A binder for this site on the SAP domain-containing protein of Ammoniphilus oxalaticus faces mixed chemistry. Aromatic and aliphatic side chains lie among charged and polar ones, so covering the greasy parts risks burying a polar group without a partner.

Target sequence: MVEVKVKNFPVRYLDNRYLAGDEFVMNKEHVNDSLVEIIGEVETDISKMTVAELKEFAATKGIDLTGVDKKDEILTVIQSHIEPDEQEQ

Starting nanobody (VHH): QVQLQESGGGLVQAGGSLRLSCAASGTISSIDMIGWYRQAPGKERELVAGILNDGAPGYADSVKSRFTISRDNAKNTVYLQMNSLKPEDTAVYYCAAIPEYGLAPLYWGQGTQVTVSS

Backbone model:
Amino acid sequence: MVEVKVKNFPVRYLDNRYLAGDEFVMNKEHVNDSLVEIIGEVETDISKMTVAELKEFAATKGIDLTGVDKKDEILTVIQSHIEPDEQEQ
Amino acid sequence: QVQLQESGGGLVQAGGSLRLSCAASGTISSIDMIGWYRQAPGKERELVAGILNDGAPGYADSVKSRFTISRDNAKNTVYLQMNSLKPEDTAVYYCAAIPEYGLAPLYWGQGTQVTVSS
């Protein structure tokens, strides 16, 4: 997720209306440089997302959620893909 | 799928006016914004005016106060009224549609030439 600032043109993102100069957080893959400017990166707190939002988030990351419907299980799968094991065992 | 059809381009003297139209059809309920882009020869395409599905407009600084974007929801048509035209406004003008979950344009019209003579 990235923090963005609206340039000259109003935007609607996930049913919220934002005007020029407003700052909000959006999916980096949805950024249009003509409409918004990235002003920072935000660590995503996926625990506050709905199941629907988590499924969309997982799809953008290529994470397979087949057979996983409960929020806690979805979070566990996503978190295992976000933080790859780079340490020795 | 969304189809966009532009009209209203042409040749006009500096200081004159043109009105561009962009008729949208297809699955337009998924479109959050319709924008007018322009591209002069040798330059990158730039967004000059945009309007949300609720009618909120925005303009690039280079055209602010001279251009007015509006929409007729009953006709699914967006208009760009271009006043006080300058030779620098000479470009191909494209209508573009931005879907609900992306801010990137997904659908483009064919373009209409606007030429402003001095």

Nothing was measured at the bench: the structures were predicted, and each outcome was judged from the model's assessment of the interface. Residues are numbered sequentially along each chain, without an antibody numbering scheme. Each mutant was made from, and compared with, the best design so far, called the baseline.

## Mutant 1: E100R

E100R reversed a charge in CDR3 of the starting nanobody, which the model could not place reliably on the target. The ranking was essentially unchanged and the placement stayed uncertain, so the change was dropped.

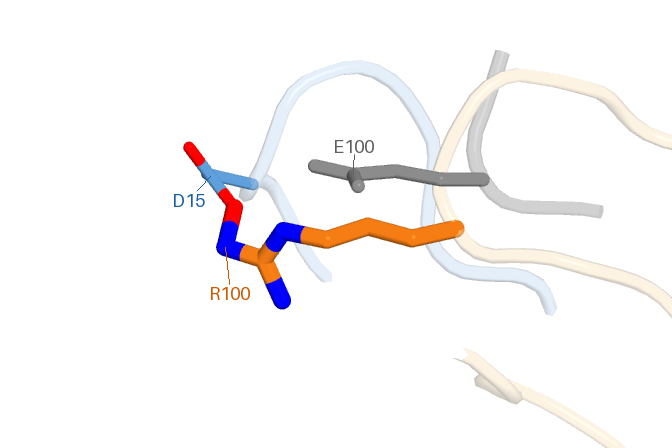
E100R near target D15, with the old side chain in gray, the new one in orange and target residues in blue. Each close-up shows one of several predicted models, with close polar atoms joined by dashes; the description keeps to bonds found in a majority of the models.

## Mutant 2: A56V, P57M, E100K, L103K

A56V and P57M put larger nonpolar side chains in CDR2, while E100K and L103K made CDR3 more positive. The mutant ranked level with the baseline and was not kept. There were still no trustworthy contacts to interpret.

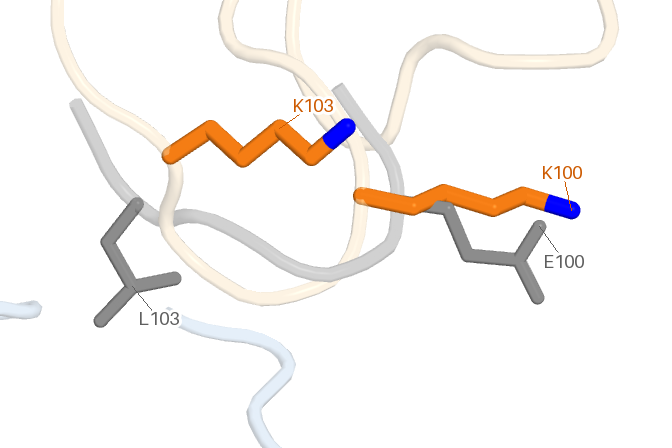
L103K and E100K, with the old binder laid onto the new pose and no target residue close enough to draw.

## Mutant 3: Y59L

Y59L exchanged a CDR2 aromatic ring for a branched aliphatic group. The calculation showed no real preference, and the binding mode remained unresolved. Tyrosine stayed.

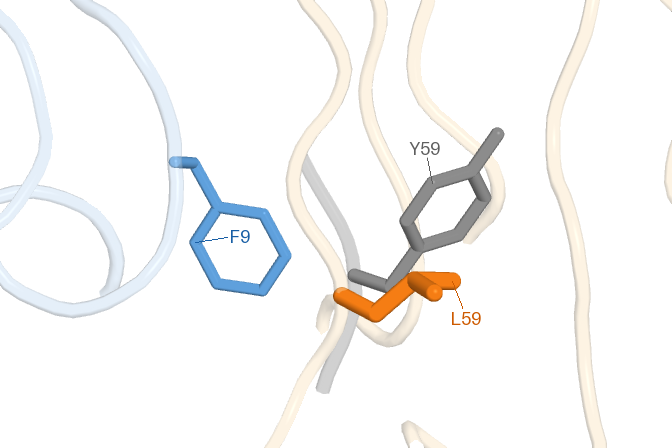
Y59L beside target F9.

## Mutant 4: D54Y, Y59S

D54Y replaced an acid with a ring in CDR2, and Y59S removed a ring further along. The pair ranked lower and was discarded. With neither complex well defined, contacts could not explain why.

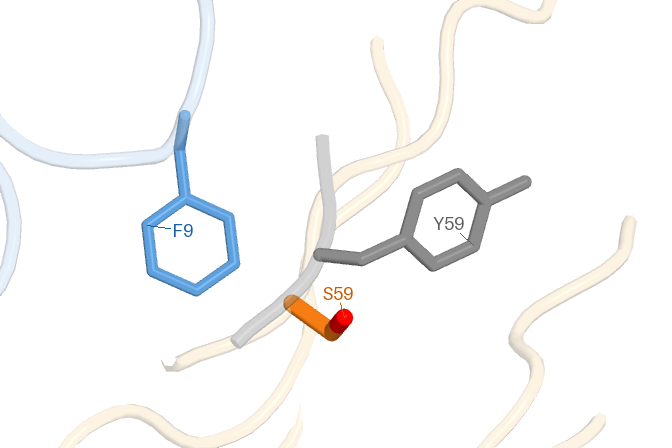
Y59S beside target F9.

## Mutant 5: M33F, A56E

M33F in CDR1 and A56E in CDR2 altered two residues with no established partners. Together they were predicted to improve binding, and the mutant became the baseline.

A definite pose now emerged. Binder F33 rested against target F9 and L35, while binder E56 lay along target P10, R17 and L19 and formed a salt bridge with R17. A ring on a hydrophobic patch and a nearby charge pair plausibly fixed the orientation, although neither change was tested alone.

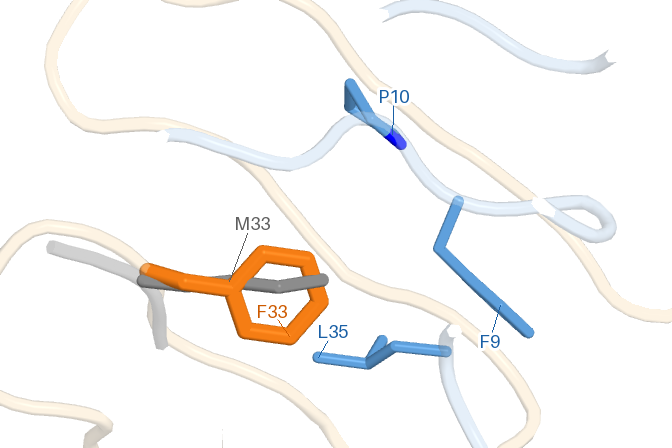
M33F with target F9, P10 and L35.

## Mutant 6: L52V, P57M

In CDR2, L52V shortened a leucine that covered target P10 and V11, and P57M replaced a proline that grazed P10. The calculation disfavored the pair, which was dropped. The pose became uncertain again, perhaps because valine lacked the reach, the loop lost proline's rigidity, or both.

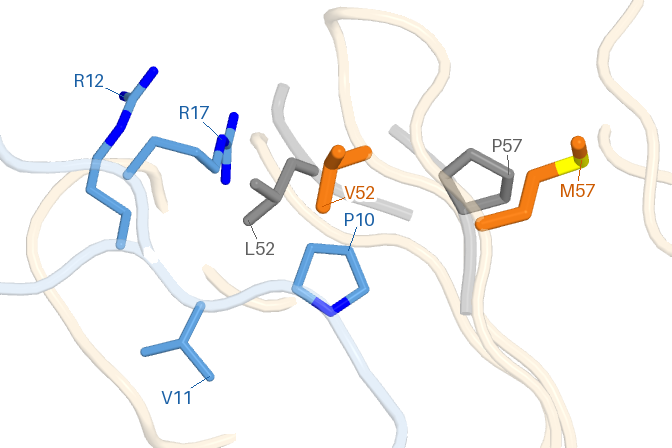
L52V and P57M with target P10, V11, R12 and R17.

## Mutant 7: G102N

G102N added a side chain to a CDR3 glycine that only brushed target H30. It ranked higher and was carried forward.

Binder N102 packed against H30, and three hydrogen bonds appeared elsewhere: binder Y37 to target N32, the binder E100 backbone to the target L14 backbone, and the binder Y101 backbone to target H30. Replacing a flexible glycine may have settled the loop into a shape suited to these bonds.

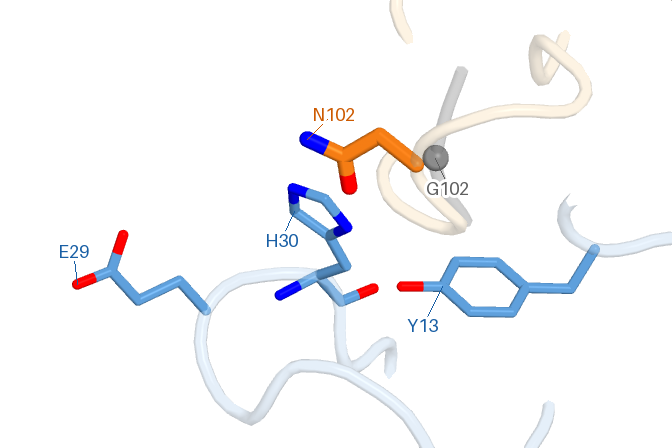
G102N with target Y13, E29 and H30.

## Mutant 8: E56Y

E56Y removed the CDR2 acid that paired with target R17 and touched P10 and L19. The predicted effect was neutral, so glutamate stayed. Tyrosine lay against all three residues, while binder L52 lost contact with target V11. Ring packing may have compensated for the missing salt bridge.

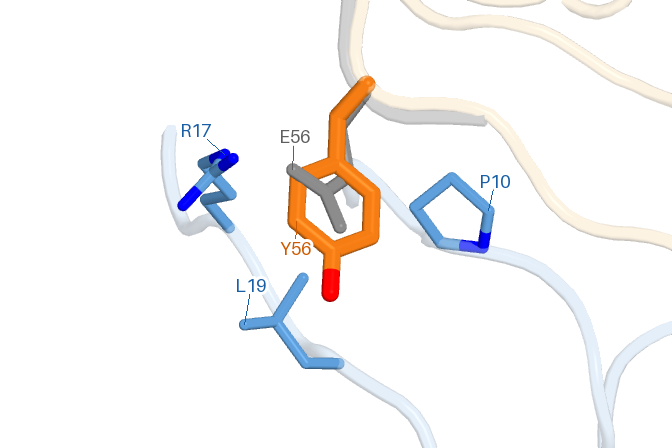
E56Y with target P10, R17 and L19.

## Mutant 9: E100R

E100R was tried again, now at a CDR3 position whose backbone was hydrogen-bonded to that of target L14. The change was predicted to stabilize the complex and joined the baseline.

Arginine kept the backbone bond but brought a like charge near target R12, so the contacts did not readily explain the gain. The same change had made no difference in the starting design, which suggests that its value depended on an already positioned loop.

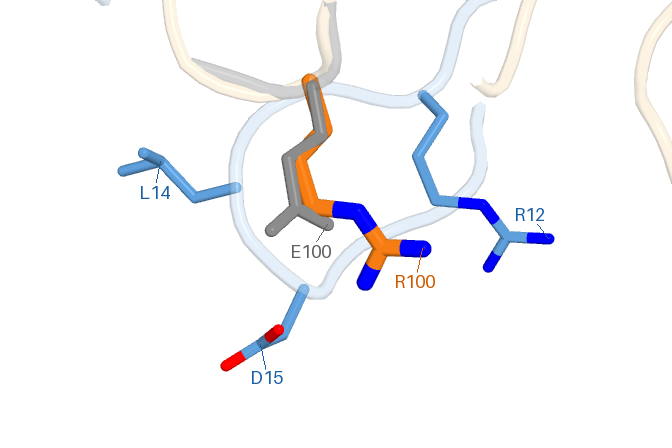
E100R with target R12, L14 and D15.

## Mutant 10: G50D

G50D placed an acid at a CDR2 glycine in marginal contact with target F9. The mutant ranked far lower and was rejected.

Binder D50 formed salt bridges with target R12 and R17, but in a shifted pose. Binder F33 left target F9 and L35 for R12 and D15, and binder D32 came near the like charge of target D15. The new ion pairs probably could not repay the loss of hydrophobic packing.

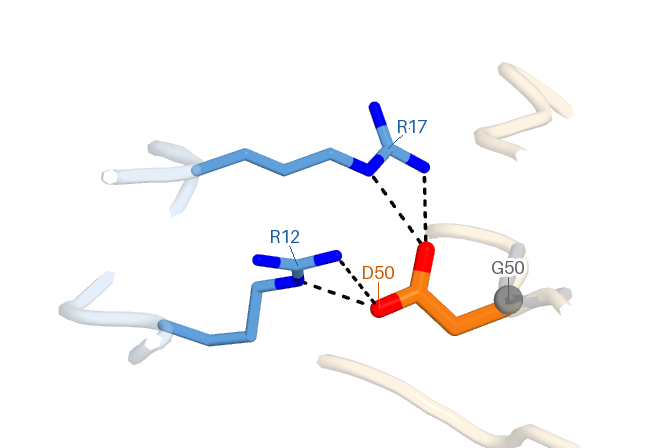
G50D with target R12 and R17, the old binder laid onto the new pose.

## Mutant 11: D32W

D32W put a bulky indole in place of a CDR1 aspartate that leaned on target R12. It was predicted to impair binding severely, and aspartate was retained.

Tryptophan still touched R12, now joined by binder L52, but the backbone bond between binder R100 and target L14 disappeared. The extra bulk may have displaced CDR3, and removing an acid beside an arginine may have added to the cost.

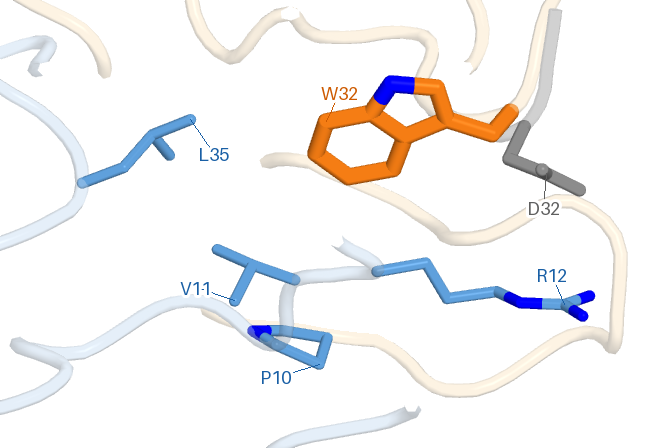
D32W with target P10, V11, R12 and L35.

## Mutant 12: L103W

L103W enlarged a CDR3 leucine that nestled among target V11, Y13, M26 and V36, its backbone bonded to H30 and N32. This mutant was disfavored by the calculation and set aside.

Tryptophan packed only against target Y13 and H30. It hydrogen-bonded to H30 and N32 but lost the backbone pairing with H30. Binder Y101 gained contacts with target D15, while binder F33 and L47 came away from target L35. The ring was probably too large for the recess that leucine had filled.

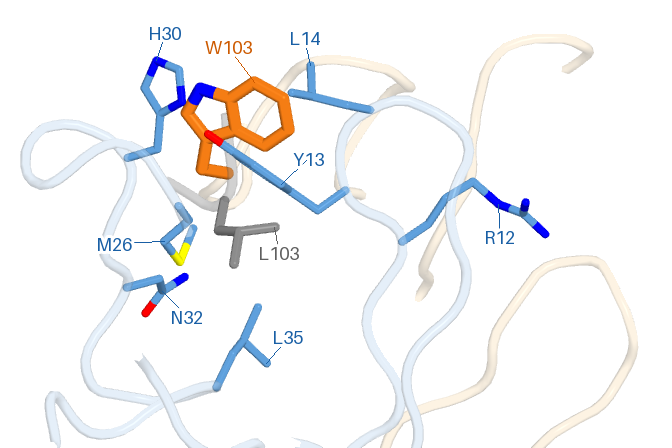
L103W among target residues including Y13, M26, H30, N32 and L35.

## Mutant 13: L106V

L106V trimmed a CDR3 residue that had no persistent contact with the target. The calculation strongly favored it, making this the new baseline.

Valine itself only skimmed target N32. Elsewhere, binder D32 gained a salt bridge with target R12, binder Y37 switched its hydrogen bond from target N32 to S34, and binder E56 packed against target R17, while binder L47 lost target L35. The benefit was probably indirect, with the β-branched residue adjusting how the loop sat.

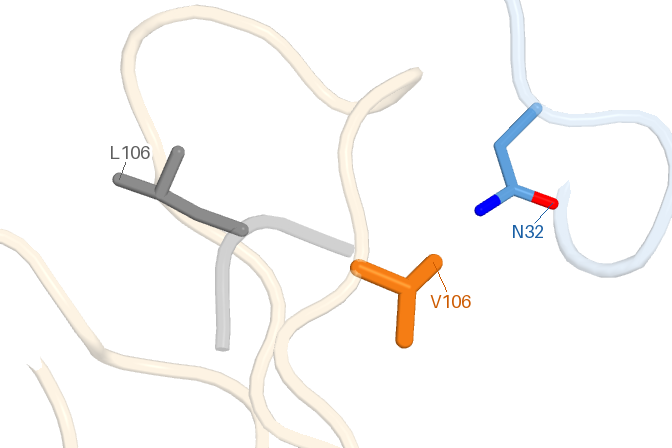
L106V near target N32.

## Mutant 14: E56A, P57A

E56A removed the CDR2 side chain that spanned target P10, R17 and L19, and P57A replaced a proline at the edge of P10. The ranking hardly moved, and the baseline stood.

Binder A56 retained only the P10 contact, A57 still grazed that residue, and binder L52 reached target R17. The salt bridge from position 56 again appeared dispensable.

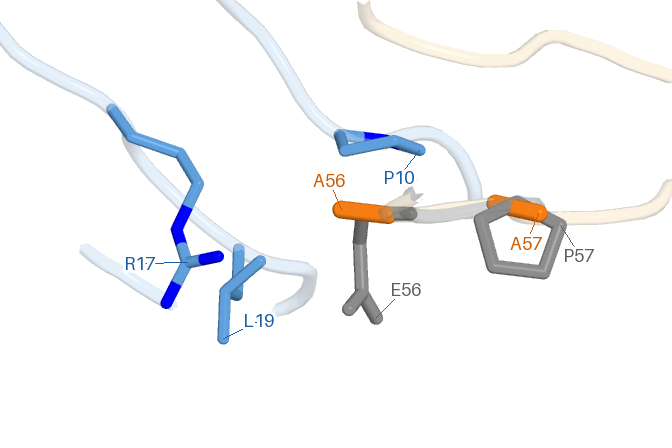
E56A and P57A with target P10, R17 and L19.

## Mutant 15: F33L, L52M, N102H, L103W

F33L and L52M altered the residues covering target F9 and L35, and P10 and V11, respectively. In CDR3, N102H changed a neighbor of target H30, and L103W replaced the leucine lodged among target V11, Y13, M26 and L35. The combination was predicted to destabilize the complex greatly and was not adopted.

Binder L33 touched only target P10, and binder W103 only target H30. Although binder M52 and H102 made added contacts, CDR3 lost its backbone bonds to target L14 and H30. Those losses likely mattered, but the size of the drop could not be assigned to one change.

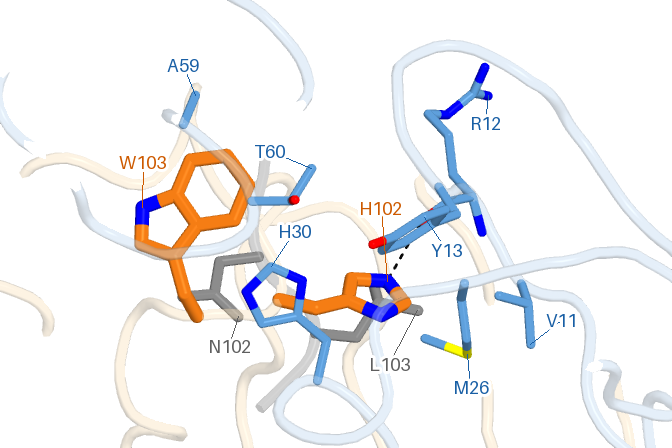
L103W and N102H with target residues including V11, R12, Y13, M26 and H30, the old binder laid onto the new pose.

## Mutant 16: I28T, S30G, N53T, P105L

I28T and S30G in CDR1, N53T in CDR2 and P105L in CDR3 all replaced residues without lasting target contacts. The mutant ranked higher, and all four changes were kept.

None of the new residues engaged the target steadily either. Binder D54 lost a salt bridge with target R12, and binder E56 lost packing against target R17. The contacts did not account for the gain, though altered loop shape is one possibility.

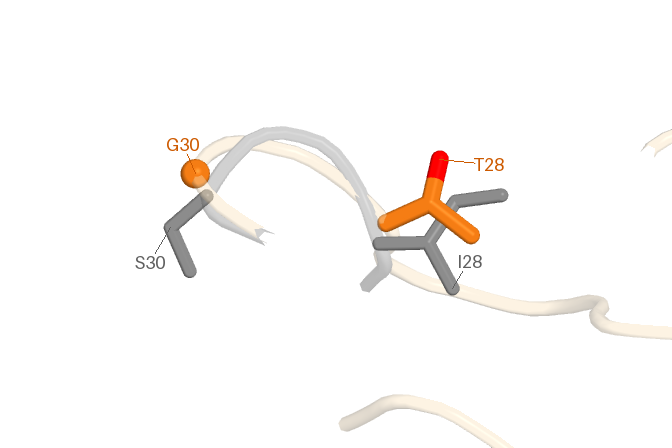
I28T and S30G, with no target residue close enough to draw.

## What the predictions favor

Mutant 16 was the best design overall and ranked far above the start, with a confidently predicted interface. It carried I28T, S30G, M33F, N53T, A56E, E100R, G102N, P105L and L106V.

Final sequence: QVQLQESGGGLVQAGGSLRLSCAASGTTSGIDFIGWYRQAPGKERELVAGILTDGEPGYADSVKSRFTISRDNAKNTVYLQMNSLKPEDTAVYYCAAIPRYNLALVYWGQGTQVTVSS

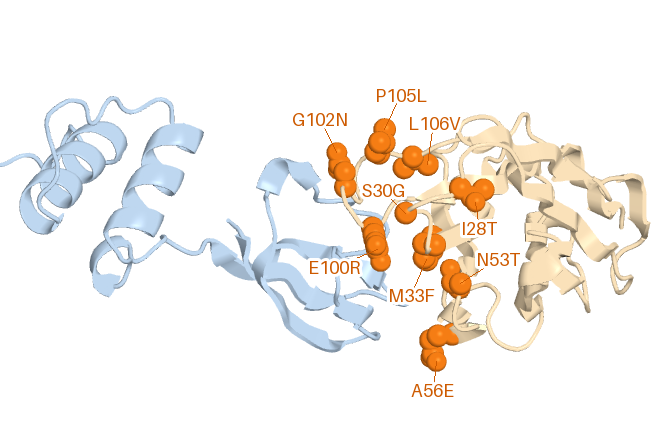
The final complex, with the target in pale blue, the binder in pale orange and side chains that differ from the start as orange spheres.

The predictions favor a closely fitted hydrophobic center: phenylalanine at binder position 33 on target F9 and L35, leucine at 52 on target P10 and V11, and leucine at 103 among target V11, Y13, M26 and L35. They also favor a CDR3 whose backbone bonds to target L14 and H30, with arginine at 100, asparagine at 102 and valine at 106 each supported by a single change.

Around this center, binder D32 pairs with target R12, and binder D54 and E56 with target R17, although position 56 tolerated losing its charge. Framework residues Y37 and D61 add hydrogen bonds to target S34 and N8, respectively.

The calculations argue against tryptophan at binder positions 32 or 103, aspartate in place of G50, and the pairing of L52V with P57M. New salt bridges or extra bulk were disfavored when they came at the expense of the hydrophobic fit or the CDR3 backbone bonds.